Editing a minibinder against a DUF3127 domain-containing protein

The target was a DUF3127 domain-containing protein from Bacteroidota.

Target sequence: MDIAGKIIQILPEVGGQSAKGPWKKQEFIIETQEQFPKKVCLSNWNDKVVLTQAMIGSDVQASINLESREYNGRWYTEIRVWKMESMASGSSSSQQMPPPPTDIPPLSEETDLDDMPF

Starting binder sequence: SELLELIEEFEGASEKEQQEMVDELMAAAFDEDDLPEIIKGHFITQLGRGYQNGDNAILREAVRDAKAILRS

Folding the sequences together gives this model.
């Protein structure tokens, strides 16, 4: 699942050590570019994607995993990013349409397009 | 569990001690196999924010919720 917007804020990182090693989590806010813009808080775990202060103001497309769970009558929702591309650099290259090949590619194209595990 | 033991120590601690326990709680929560991953993430985030803001009410609420989930 994908969401697009402008990074407007990067929140303070939280992190620590565990028996399984160091860990960190950093949330950031994107604003959608709709008639009525909405703010969405995304989670970046263990530097899964690059987040820097210089990226504030950048338009991005983020691939996200949405999950909610209920406990004690309260719903907990997380929007976890696992891939992100800059639209400023991607406006010239975010169209991932390959150039026309000189030959027809071999079969198996059907399996090549399932790029959303989960 | 280790997390439950730390939670019980936290509940008897002073507010200053509660702030000092945040790193241990986060580490124990991250390693806790009995917490679902989304709940670990929420708990760890709330602990970090309670520490960053010096807000023990956030810490106590997060600990209370985690304890209830672990005992269910």
């Amino acid at each position: 699942m994908d969401i697009a917007g402008k990074i407007i804020q990067i929140l303070p990182e939280v992190g620590g050590q565990s028996a399984k090693g160091p860990w960190k989590k950093q949330e950031f806010i994107i604003e959608t570019q709709e008639q009525f813009p909405k703010k969405v808080c995304l989670s970046n775990w263990n530097d899964k994607v690059v987040l820097t202060q210089a990226m504030i103001g950048s338009d991005v497309q983020a691939s996200i995993n949405l999950e909610s769970r209920e406990y004690n009558g309260r719903w907990y929702t997380e929007i976890r990013v696992w891939k992100m591309e800059s639209m400023a650099s991607g406006s010239s290259s975010s169209q991932q349409m390959p150039p026309p090949p000189t030959d027809i590619p071999p079969l198996s194209e059907e399996t090549d397009l399932d790029d959303m595990p989960f | 569990s280790e997390l439950l033991e730390l939670i019980e120590e936290f509940e008897g601690a002073s507010e200053k001690e509660q702030q000092e326990m945040v790193d241990e709680l986060m580490a124990a929560a991250f390693d806790e196999d009995d917490l679902p991953e989304i709940i670990k993430g929420h708990f760890i985030t709330q602990l970090g924010r309670g520490y960053q803001n010096g807000d023990n009410a956030i810490l106590r609420e997060a600990v209370r919720d985690a304890k209830a989930i672990l005992r269910s």

Nothing here was measured; all structures and outcomes are computed predictions.

The first trial put tryptophan in place of Asp65, in the binder's fourth helix. The variant was predicted to engage the target less strongly than the starting design, which remained the template for further edits. Neither design had a reliable pose on the target, so contacts could not explain the difference.

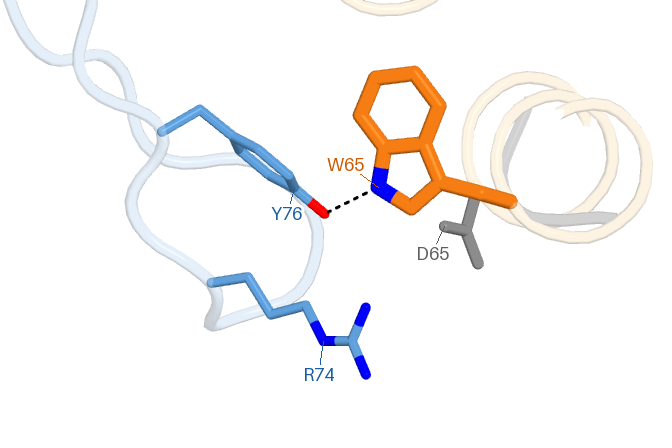
Tryptophan (orange) in place of Asp65 (gray) near target Arg74 and Tyr76 (blue), with the old binder laid onto the new pose. The close-ups each come from a single predicted structure, whose polar contacts are dashed; some don't hold up in repeat predictions, and the text doesn't count them.

The second trial combined asparagine in place of Asp31, in the second helix, with isoleucine in place of Thr45, in the third. Swapped into the template, the pair impaired predicted binding and was dropped. The pose was still uncertain, and neither edit could be blamed alone.

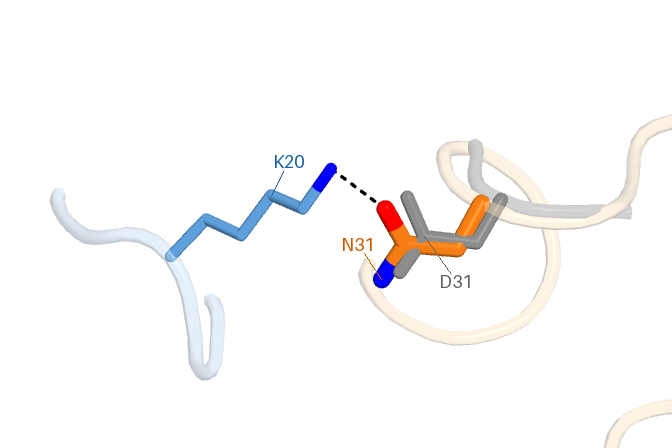
Asparagine in place of Asp31 near target Lys20, with the old binder laid onto the new pose.

Next came valine in place of Ile38 and serine in place of Thr45, both in the third helix. With these edits, affinity was expected to increase greatly, and the variant became the template. The binder now had a well-defined pose: Val38 nestled against target Glu67, Arg69, Tyr76, Thr77 and Glu78, while Ser45 hydrogen-bonded to target Lys25. Each edit removed one carbon, which may have let the helix settle closer to the target's strands, but their separate contributions were unknown.

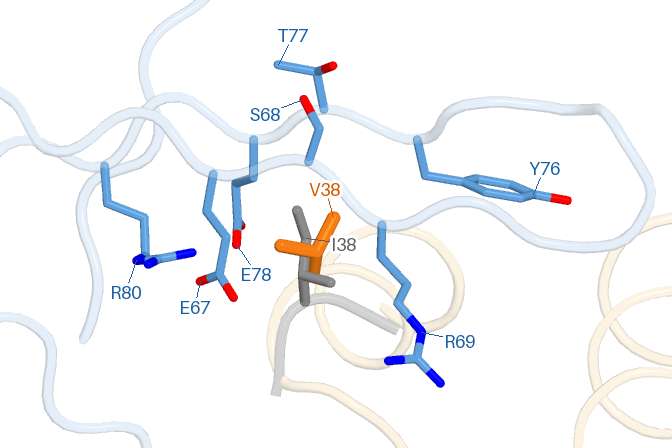
Valine in place of Ile38, with target Glu67, Arg69, Tyr76, Thr77 and Glu78.

The fourth trial put alanine in place of Phe30, in the second helix. This form was predicted to grip the target far less tightly and was discarded. The phenylalanine had rested against target Trp23 and Trp45, and with alanine the binder could no longer be placed reliably. A methyl group was probably too small to anchor it on those broad rings.

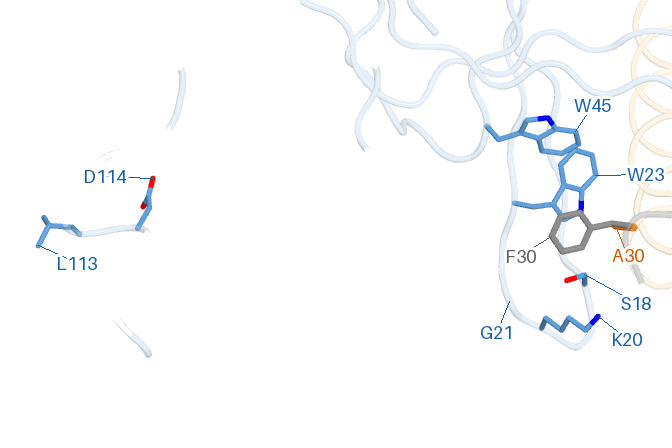
Alanine in place of Phe30, with target Trp23 and Trp45.

With phenylalanine in place of Asp65, the modelled binder engaged the target much less strongly than the template, which was retained. The new ring lay against target Tyr71 and Tyr76, but the aspartate's salt bridge to target Arg74 was gone. Binder Lys40 also ceased to sit near the like charge of target Lys20. Apparently neither that relief nor the aromatic contact made up for the lost charge pair.

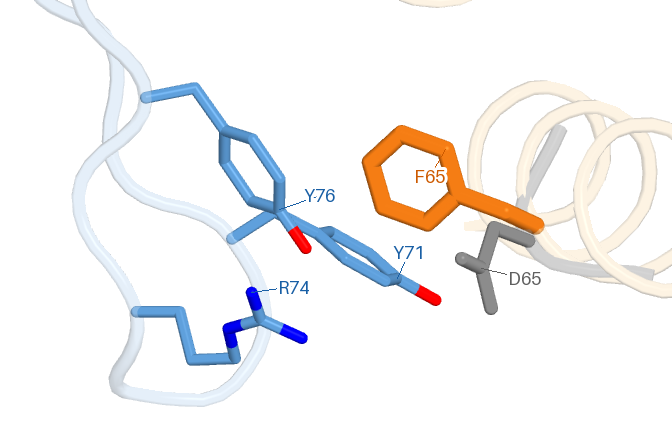
Phenylalanine in place of Asp65, with target Tyr71, Arg74 and Tyr76.

The sixth trial put phenylalanine in place of Ser72, at the binder's C-terminal end. The edit impaired computed binding and was left behind. Serine had only grazed target Tyr71, and phenylalanine found no lasting partner. So small a change in contacts explained little, though an exposed hydrophobic ring may have been a liability.

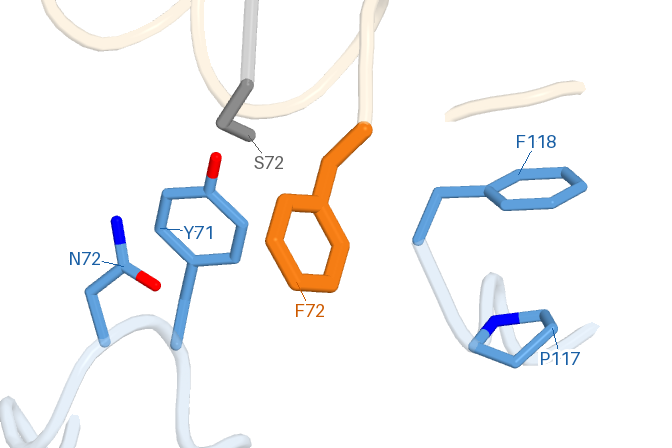
Phenylalanine in place of Ser72, with target Tyr71 and Asn72.

With tyrosine in place of Phe30, affinity was expected to increase, and the edit entered the template. The ring kept its place against target Trp23 and Trp45 and gained a hydrogen bond to target Asn46. Tyrosine differs from phenylalanine only by a hydroxyl, which seemed to suit an aromatic patch with a polar residue at its rim.

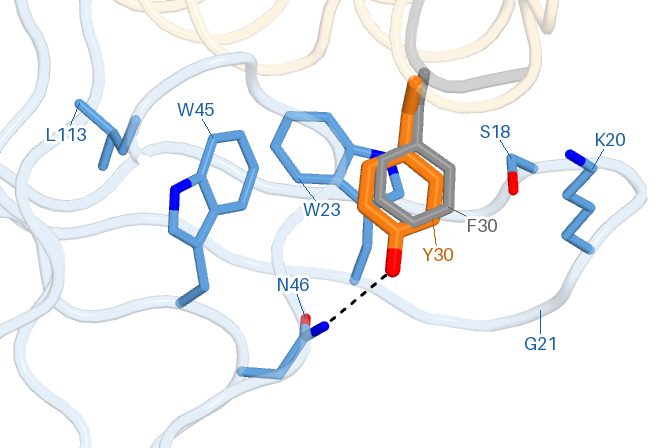
Tyrosine in place of Phe30, with target Trp23, Trp45 and Asn46.

The eighth trial put glutamate in place of Asp65. This form was predicted to grip the target about as tightly, so the template kept aspartate. Glutamate preserved the salt bridge to target Arg74 and also reached target Tyr76, touching it and forming a hydrogen bond. The shared negative charge appeared to matter more than the extra reach.

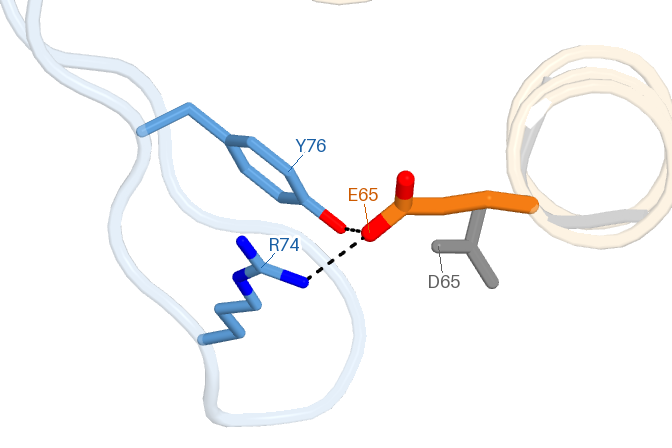
Glutamate in place of Asp65, with target Arg74 and Tyr76.

The variant with asparagine in place of Ser45 was predicted to engage the target far less strongly than the template and was set aside. Both residues hydrogen-bonded to target Lys25 and Glu27, but contacts disappeared elsewhere: binder Asp31 with target Ala19, binder Gln52 with target Pro12, and the salt bridge from binder Asp65 to target Arg74. Such scattered losses suggested that the bulkier amide shifted the whole binder.

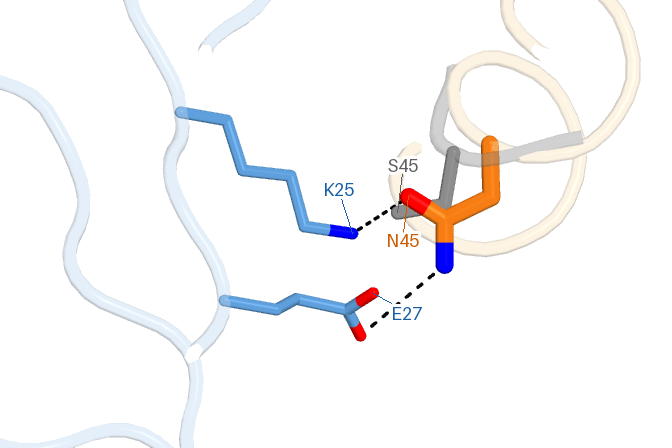
Asparagine in place of Ser45, with target Lys25 and Glu27.

The tenth trial put aspartate in place of Val38. Swapped into the template, it severely impaired predicted binding, and valine stayed. Aspartate formed salt bridges with target Arg69 and Arg80, but it sat close to the negative Glu67 and Glu78 and gave up valine's packing against target Tyr76, Thr77 and Glu78. Repulsion and the cost of stripping water from a carboxylate probably outweighed the new attractions. A site lined with mixed charges can still prefer a neutral occupant.

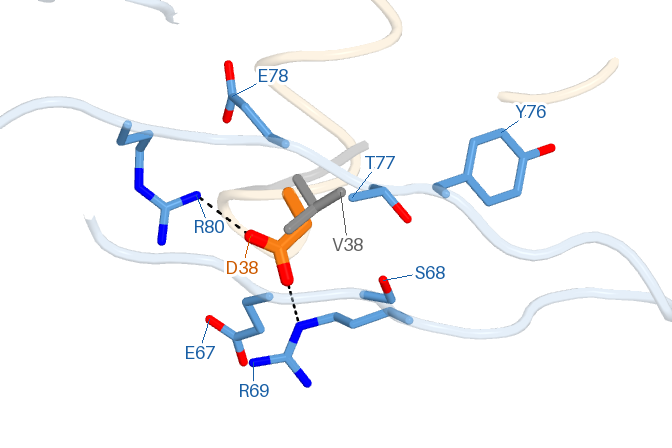
Aspartate in place of Val38, with target Glu67, Arg69, Tyr76, Glu78 and Arg80.

With aspartate in place of Ile69, in the fourth helix, affinity was expected to decrease sharply, and the template was unchanged. Either side chain touched target Tyr71, but the variant lost the salt bridge between binder Asp65 and target Arg74. A carboxylate was likely a poor partner for the ring, and it may have disturbed Asp65, a like charge one helical turn away.

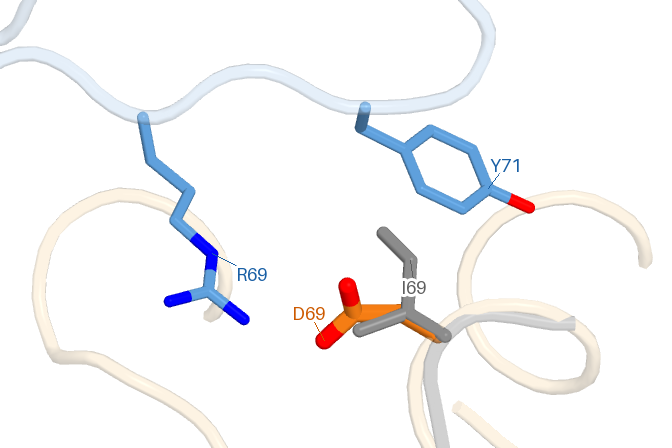
Aspartate in place of Ile69 near target Arg69 and Tyr71, with the old binder laid onto the new pose.

The twelfth trial put asparagine in place of Gly41, in the third helix. This form was predicted to grip the target more tightly and became the template. Asparagine retained glycine's backbone hydrogen bond to target Lys25, bonded to that lysine through its side chain too, and fitted against target Trp45 and Glu78. Binder Glu37 gained a salt bridge to target Arg80, while binder Asp31 lost its packing against target Ala19 and its hydrogen bond to the backbone of target Lys20. The amide plausibly filled a partly polar space that glycine had left empty.

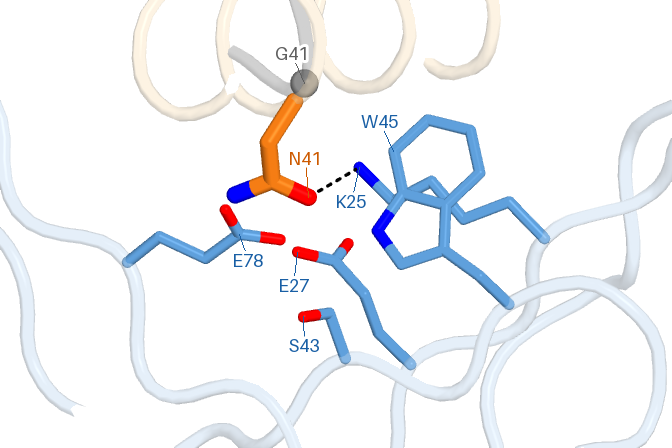
Asparagine in place of Gly41, with target Lys25, Trp45 and Glu78.

With arginine in place of Tyr30, the modelled binder engaged the target much less strongly than the template, so the edit was dropped. Arginine still lay along target Trp23 and Trp45 and also met Ser18, but the hydrogen bond to target Asn46 vanished. New contacts from binder Asp31 to target Ser18, Ala19 and Lys20 did not compensate. A flexible, charged chain evidently could not stand in for a rigid ring tipped with a hydroxyl.

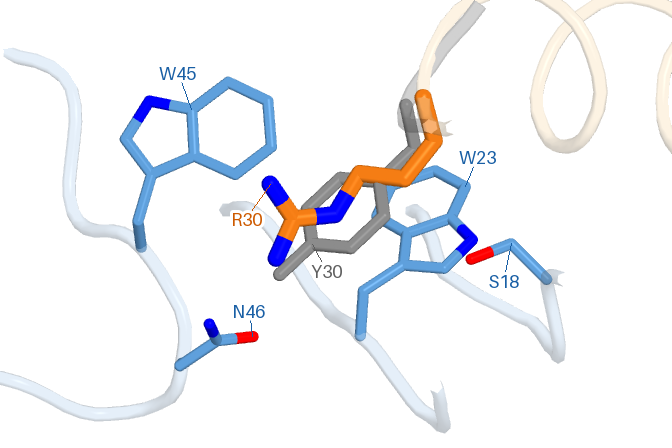
Arginine in place of Tyr30, with target Ser18, Trp23, Trp45 and Asn46.

The fourteenth trial put phenylalanine in place of Tyr30, restoring the original residue. In this template the edit greatly impaired computed binding, and tyrosine stayed. Phenylalanine contacted target Ser18, Trp23, Trp45 and Phe118 but could not hydrogen-bond to Asn46. Binder Ala27 left target Ser18, binder Asp31 traded target Lys20 for Ser18 and Ala19, and binder Glu37 approached the like charge of target Glu67. The hydroxyl may therefore have helped hold the surrounding interface in position.

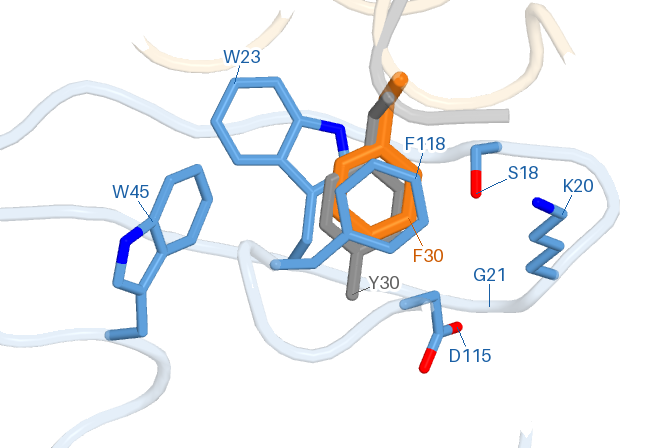
Phenylalanine in place of Tyr30, with target Ser18, Trp23, Trp45 and Phe118.

With phenylalanine in place of Ile39, in the third helix, affinity was expected to stay roughly level, and the template kept isoleucine. Both residues leaned on target Tyr71 and Tyr76, and the ring also reached target Arg69. Binder Ala68 and Ser72 gained contact with target Tyr71, but binder Val38 lost touch with target Glu78, and binder Asp65 lost its salt bridge. The gains and losses seemed to cancel.

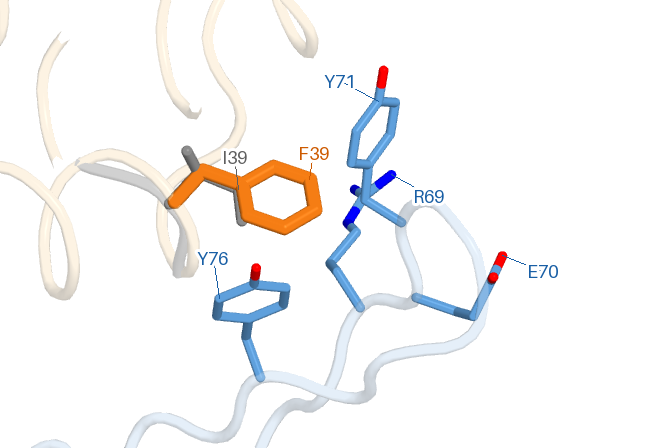
Phenylalanine in place of Ile39, with target Arg69, Tyr71 and Tyr76.

The sixteenth trial paired glutamate in place of Met26 with glutamate in place of Asp31, both in the second helix. This form was predicted to grip the target less tightly and was not kept. Met26 had covered target Val14 and Trp23, whereas Glu26 touched only Trp23. Binder Glu31 stayed against the target loop from Ser18 to Lys20 but lacked aspartate's hydrogen bond to Ser18. Either the reduced hydrophobic contact or the missing bond could have been responsible.

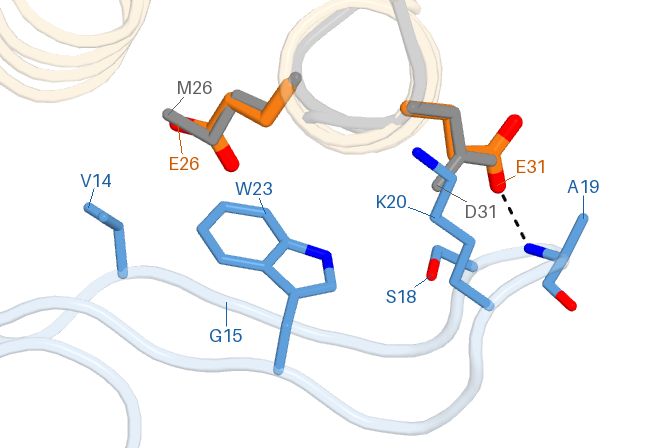
Glutamate in place of both Met26 and Asp31, with target Val14, Ser18, Ala19, Lys20 and Trp23.

The variant with isoleucine in place of Asp65 was predicted to engage the target less strongly than the template and was discarded. Ile65 and binder Ala68 now met target Tyr71, while binder Ile39 lost contact with it, and the salt bridge to target Arg74 was absent. As with phenylalanine, nonpolar contact seemed a poor exchange for the negative charge.

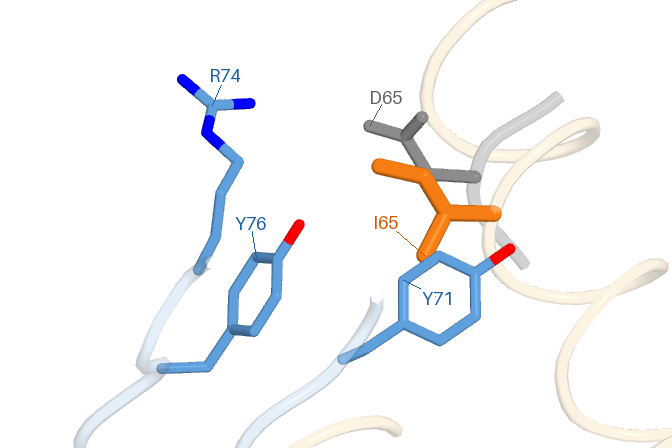
Isoleucine in place of Asp65, with target Tyr71, Arg74 and Tyr76.

The best design was the template from the twelfth trial, with tyrosine in place of Phe30, valine in place of Ile38, asparagine in place of Gly41 and serine in place of Thr45. Its interface was modelled with confidence, and its predicted binding was far stronger than that of the starting design.

Final binder sequence: SELLELIEEFEGASEKEQQEMVDELMAAAYDEDDLPEVIKNHFISQLGRGYQNGDNAILREAVRDAKAILRS

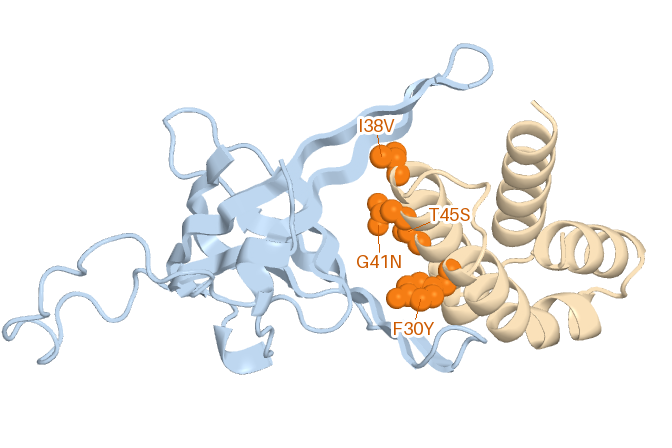
The final complex, with the target pale blue, the binder pale orange and the side chains that differ from the start as orange spheres.

For this target, the predictions favored tyrosine at binder position 30, with its ring against target Trp23 and Trp45 and a hydrogen bond to Asn46. Along the third helix, they favored a compact nonpolar valine at 38, an asparagine at 41 reaching target Lys25, and a small polar serine at 45 beside target Glu27. They preferred aspartate or glutamate at 65, opposite target Arg74, and hydrophobic residues at 39 and 69 against target Tyr71 and Tyr76. They disfavored losing the ring or hydroxyl at 30, placing an acid at 38 or 69, enlarging 45, making 65 or 72 bulky and hydrophobic, and putting glutamates at 26 and 31 together.